The binder covered a broad, largely helical face of a thiol-disulfide oxidoreductase from Betaproteobacteria, a surface rich in leucine, methionine and aromatic side chains, with charged residues around its rim. Every structure and binding outcome described here was computed, and none was measured.

Target sequence: MNDALAYPLTVYYDRSCPLCASEMHGLKALDSENRFALVDCSAADFDATLVHEAGIDPAQLMQIIHAQDAAGRWLRGVDVFVQVYAAAGLAPMVRLWSHPRLRPVFDRLYPWIARYRHWLTALGAQHFMHWLMGRLLRRRAKAMVAQSCANAACERRD

Starting minibinder: QRFNPFQFFFYELVLIFLLIELDDNEDNEEERRRKRKIALEILQGMIEMLLRFAEEAEENGDDDDAEEAYQQAKYYSFVYEEVEDEAQ

The two are predicted to dock like this:
Amino acid sequence: MNDALAYPLTVYYDRSCPLCASEMHGLKALDSENRFALVDCSAADFDATLVHEAGIDPAQLMQIIHAQDAAGRWLRGVDVFVQVYAAAGLAPMVRLWSHPRLRPVFDRLYPWIARYRHWLTALGAQHFMHWLMGRLLRRRAKAMVAQSCANAACERRD
Amino acid sequence: QRFNPFQFFFYELVLIFLLIELDDNEDNEEERRRKRKIALEILQGMIEMLLRFAEEAEENGDDDDAEEAYQQAKYYSFVYEEVEDEAQ
């Protein structure tokens, strides 16, 4: 018996996290067939009735992304992102999150990054990562120029 | 309101790791090609996502958000070209 999902999905997300909210709002804008709907689980008036009936602690919604299909089946973590990217029509991202070699990495790292998402944002972790990437690329560019110059009998002359 | 998907932390961590391994190791050419292919696939996904968001932002009249997304897509396209050029 195949476990086909019943659309639409109800996706519970943390609107108090600006990066999380920006991502989910952007993906929802691409969801032209309305395959999912967003519910802010950080809202003070959030109705956790369905979550409690499923035996899920509402605090877990703030730690790991969750979604429920129209038949009441729950998804969490990476499986939610696979479905949301598919609904947005982003096939390369579906392949990335389902990649056999990367999926175990995403499954292991996602809970930690999600747990510390506010600290990572406050510390400017993305800016440091971009800076580090830039330094690595400049090192590689210099190495490629040096290799090309040696191979092609360097054009520079004294 | 910079567009910056939460998952891009994962993607950049993996990319940095792959770039370091491509720099430091004298592994066989097959392993280097595999690591390069994975990096290019990650970059392609990031670029496509950013372009789709930029197009949607333009349609909604959010020109500042669209411009930020296009600038980020240009950045990752530059990274893509640098990684691809090492295949020669």

The 88-residue binder laid its first helix across this face, with the second and third helices touching the flanks. Each design was made from the best one so far, called the template, and compared with it. In every change, the numbered residue is the binder's.

With P5→F + I38→V + V79→L, the complex was predicted to be less stable. In the template, loop residue P5 lay against target E23, I38 in helix 2 against target L102, and V79 in helix 3 against target M133 and L137. The new side chains stayed hydrophobic but differed in size. No reliable pose emerged, and no single change could be blamed.

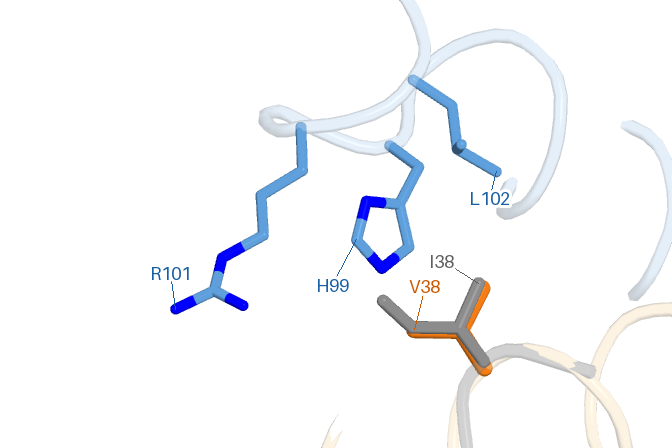
I38→V on the template's pose near H99, R101 and L102, with the old side chain gray, the new one orange and target residues blue. Throughout, dashed lines are the polar contacts of just the one model drawn; the text follows the consensus of the predictions, so the two can differ.

Swapping in F10→I + I42→M + R52→Y gave a weaker predicted binder, without a dependable pose. F10 in helix 1 had nestled among target W97, L109, Y110 and I113, a space that isoleucine may have filled poorly. In helix 2, I42 had touched target L96, while R52 had met target L30 and L90 and hydrogen-bonded to the A88 backbone.

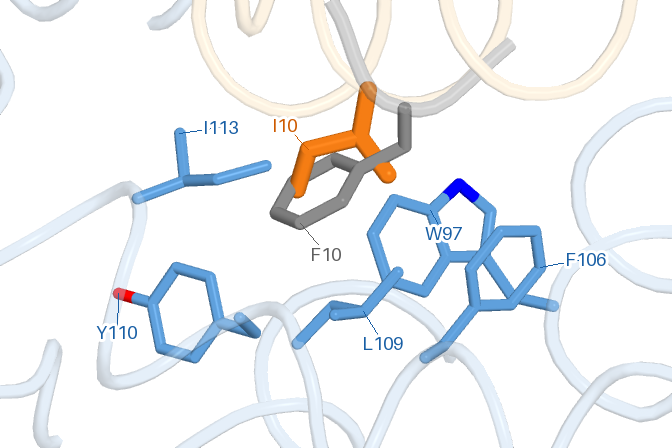
F10→I among target W97, F106, L109, Y110 and I113.

When L15→R + Q88→H were made, predicted recognition of the target deteriorated and the pose became uncertain. The binder's terminal Q88 had only grazed target M144, whereas L15 had rested on target M133. A charge against that methionine seemed the likelier problem.

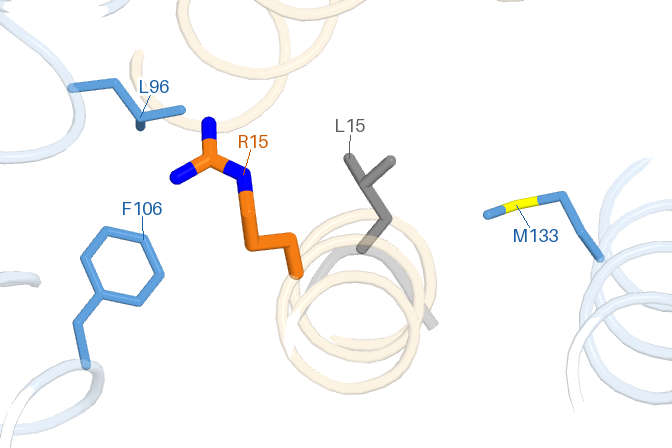
L15→R with target L96, F106 and M133.

The design carrying F10→Y + I16→M + R34→D was flagged as probably looser than the template, and could not be placed with confidence. Tyrosine added a hydroxyl to the hydrophobic site of F10, and methionine replaced a branched side chain fitted against target M129, L132, M133 and L136. Either might have masked any benefit from removing R34's positive charge beside target R101.

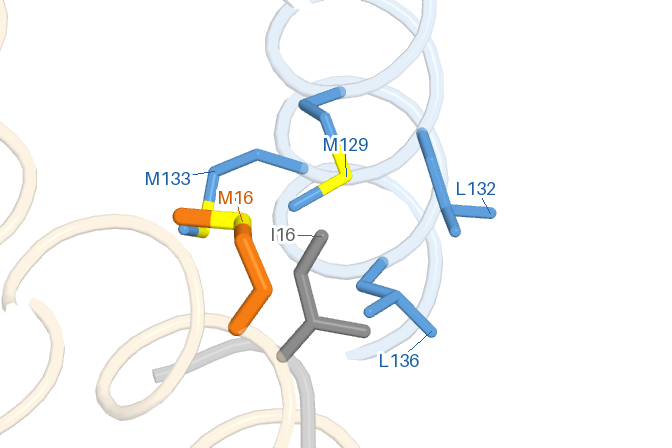
I16→M beside target M129, L132, M133 and L136.

Once the binder acquired F3→E + E41→Q + F53→P, the modelled complex was less stable, with no trustworthy pose. F3 and E41 had merely brushed target S22 and H99. F53 had covered target G26 and L27, and proline probably both gave up that packing and distorted helix 2.

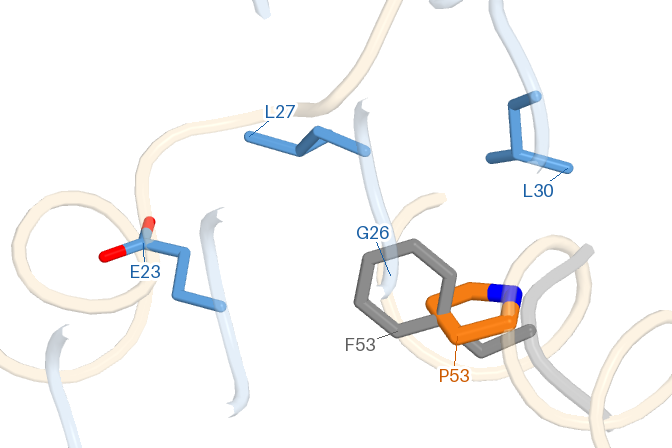
F53→P near target E23, G26, L27 and L30.

Bringing in Q7→S + E56→V + Y75→E produced a stronger predicted binder. Q7 in helix 1 had pressed against target E23, F81 and W97, and the smaller serine instead hydrogen-bonded to E23 and Y85. Position 56 went from packing on target A29 to lightly touching A29 and L30, and position 75 lost its hold on target H130. Elsewhere, binder E12 reached target M133 and binder L19 reached target L137. The serine's bonds offered a plausible explanation, though it was not tested alone. All three changes entered the template.

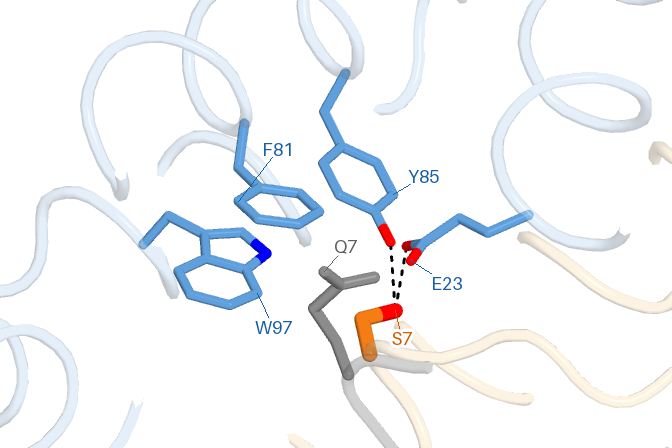
Q7→S with target E23, F81, Y85 and W97.

After R34→F + R52→Y, predicted recognition continued essentially unaltered. F34 replaced a like-charge encounter with packing on target H99, R101 and L102. Y52 kept target L30 but lost arginine's hydrogen bonds to the A88 and G89 backbone. These and other shifts may have cancelled, and the template was retained.

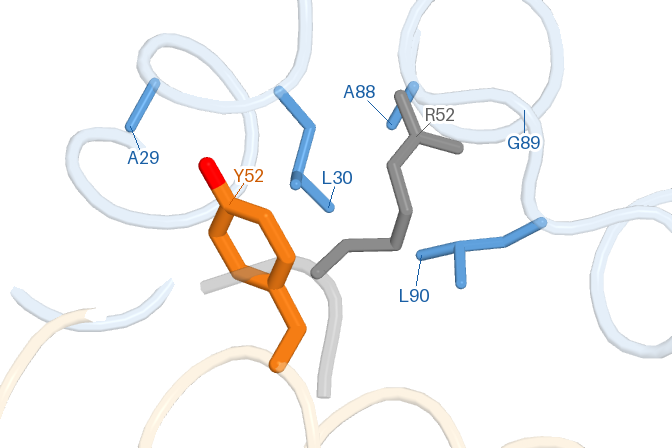
R52→Y beside target A29, L30, A88, G89 and L90.

I42→T + E48→K came out as probably far looser than the template, with no reliable pose. Both changes lay in helix 2. Threonine put a smaller, polar group where I42 had met target L96, and lysine reversed the charge of a residue resting on target L90 and P92.

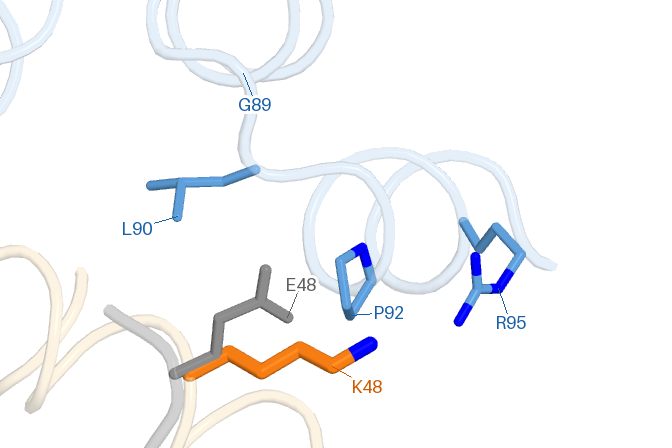
E48→K near target G89, L90, P92 and R95.

With L19→D + V56→M + E86→Y, the complex was expected to be much less stable, and its pose was unresolved. Binder L19 had packed against target L136, L137 and R140, a mostly greasy setting for a short acid. Tyrosine also removed E86's salt bridge to R140, while V56 had made only glancing contact.

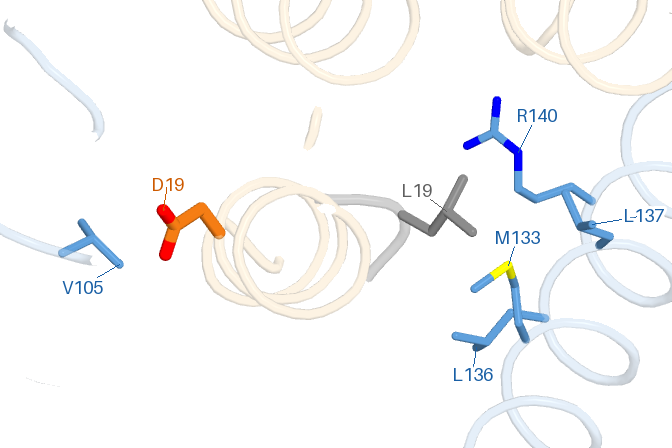
L19→D with target V105, M133, L136, L137 and R140.

Substituting S7→R + E12→Y + I20→W left a much weaker predicted binder that lacked a convincing pose. All three enlarged side chains on helix 1. S7 had hydrogen-bonded to target E23 and Y85, E12 had done so to target H130, and I20 had touched target L136. Crowding and lost hydrogen bonds were both plausible causes.

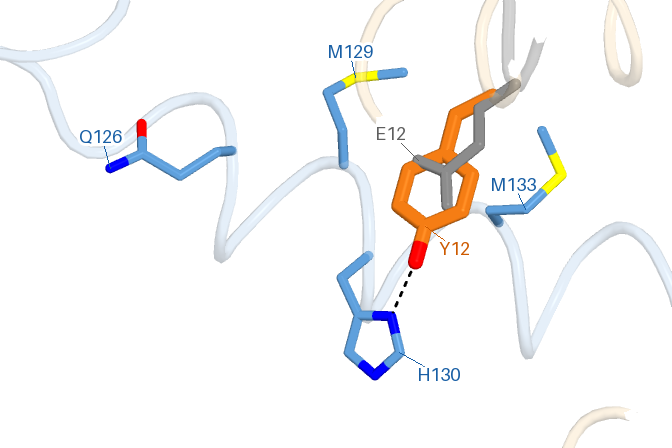
E12→Y beside target Q126, M129, H130 and M133.

When L13→D + R52→D were introduced, modelled recognition deteriorated sharply and no firm pose remained. L13 had scarcely reached target M129, but aspartate put a charge into the hydrophobic first helix. At position 52, aspartate could not donate arginine's hydrogen bonds and was probably too short to cover target L30, as tyrosine had.

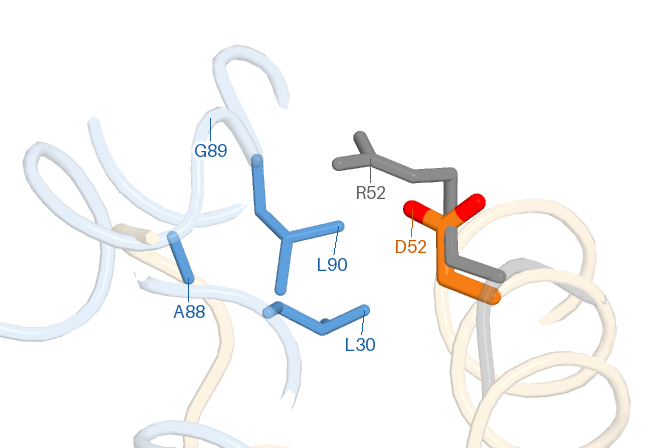
R52→D near target L30, A88, G89 and L90.

L15→V + L19→A was judged probably far looser than the template, again without a credible pose. Both changes shortened helix 1 side chains, one facing target M133 and the other target L136, L137 and R140. Since neither added charge, the result suggested that this patch needed hydrophobic bulk.

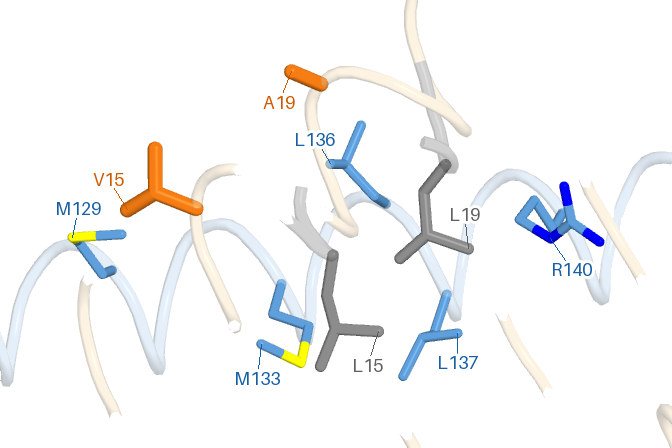
L15→V + L19→A opposite target M129, M133, L136, L137 and R140.

Given R34→M + E48→K + E86→R, the predicted complex was about as stable as before, and the template stood. M34 hardly touched target R101, K48 kept target P92 but left L90, and R86 gave up the salt bridge to target R140. That bridge therefore looked dispensable here. Lysine's acceptance at 48 also pointed to I42→T as the likelier cause of their earlier joint loss.

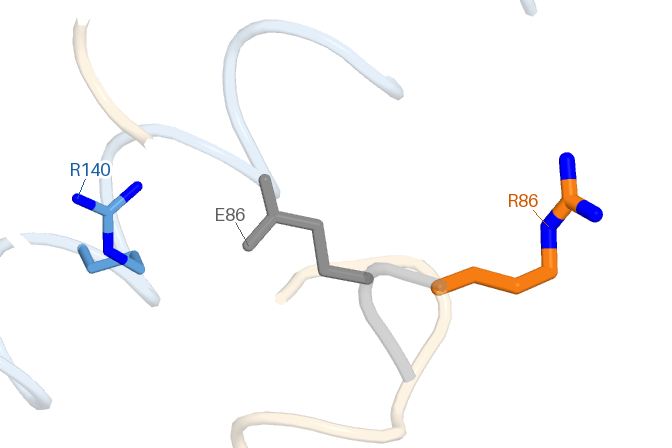
E86→R beside target R140.

Swapping in R34→E + E48→N yielded a much stronger predicted binder. E34 turned the repulsion with target R101 into a salt bridge, while N48 kept only the P92 contact. Binder Y11 and I42 also gained packing on target F106 and L102. Designs with a neutral residue at 34 had not advanced, so the new attraction probably mattered, though asparagine's share was not separated. The earlier aspartate may have been too short, or undone by its accompanying changes. Both changes joined the template.

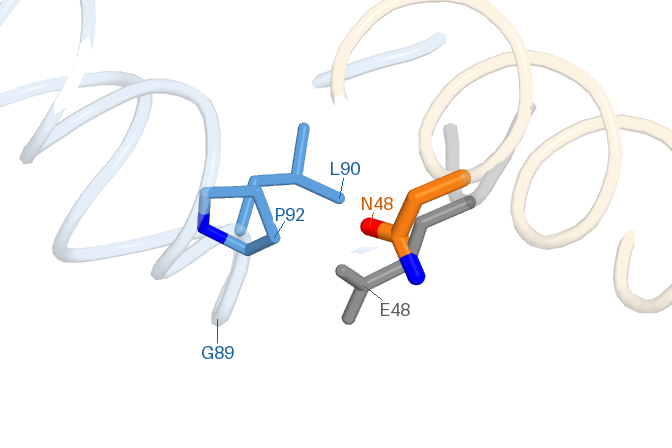
E48→N near target G89, L90 and P92.

With Y11→F + L13→F + D85→A in place, predicted recognition deteriorated greatly and the pose was uncertain. Y11 had hydrogen-bonded to target Y85 and W97 while packing on M93, L96, W97 and F106, and L13 had touched target L109. Binder D85 in helix 3 had no lasting target contact. The changes could not be told apart from this design alone.

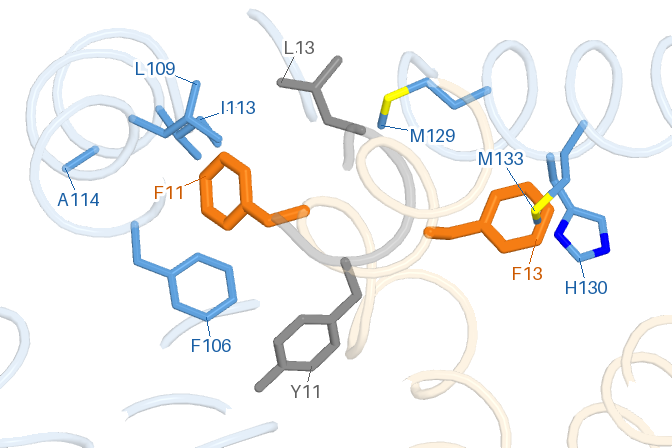
Y11→F + L13→F with target residues including F106, L109, I113 and M129.

F3→Y + Y11→F + L13→F was flagged as probably tighter than the template. Where F3 had skimmed target S22, Y3 packed on target P18 and L19. F11 lost the hydrogen bonds but kept tyrosine's hydrophobic partners, and F13 stayed on target L109. Binder N4 gained a hydrogen bond to target H130. The same two phenylalanines had appeared in the preceding design, so the difference lay in adding Y3, keeping D85, or both. The contacts did not explain any role for D85. All three changes were kept.

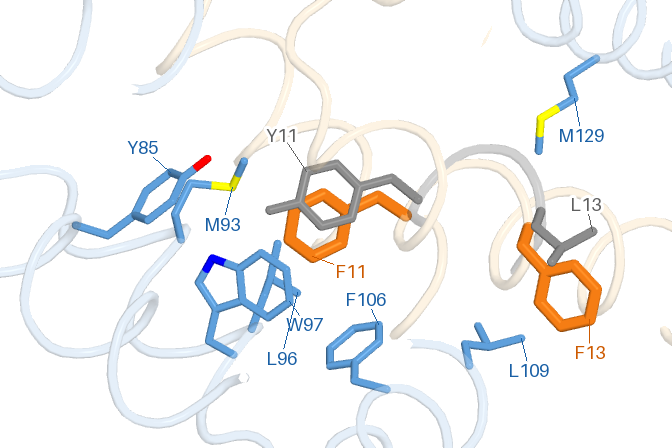
Y11→F + L13→F with target Y85, M93, L96, W97, F106, L109 and M129.

This design was the best overall, predicted to bind far better than the start and with a confidently modelled interface.

Final sequence: QRYNPFSFFFFEFVLIFLLIELDDNEDNEEERREKRKIALEILQGMINMLLRFAEVAEENGDDDDAEEAYQQAKEYSFVYEEVEDEAQ

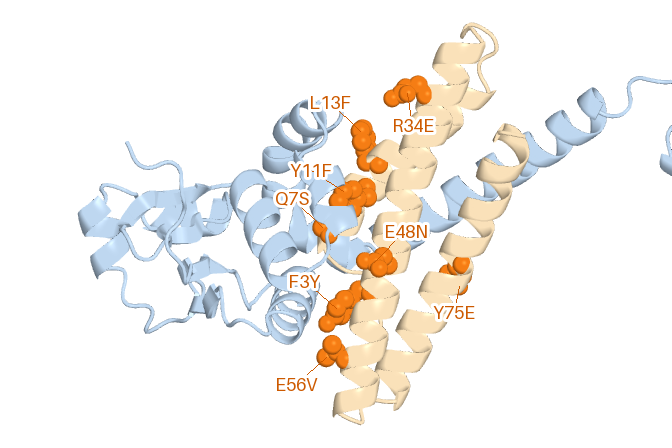
The final complex, with the target pale blue, the binder pale orange and side chains differing from the start as orange spheres.

The predictions favored a hydrophobic first helix as the core of the interface. Binder F6, F9, F10 and F11 covered the region around target W97, F106 and I113, while L15, I16, L19 and I20 followed target M129, L132, M133 and L136. Helix 2 added nonpolar contacts through I38, I42, M49 and F53. Among these sat well-matched polar groups: a small hydrogen-bonding serine at 7 for target E23 and Y85, glutamate at 12 for target H130, and acids at 34 and 23 for target R101 and R140. The best design also carried tyrosine at 3 and kept D85, while positions 48 and 86 tolerated charge reversal.

Although grouped changes left individual blame uncertain, the models argued against shrinking or charging the core hydrophobic side chains, crowding positions 7, 12 and 20, putting proline in helix 2, or leaving a positive charge opposite target R101.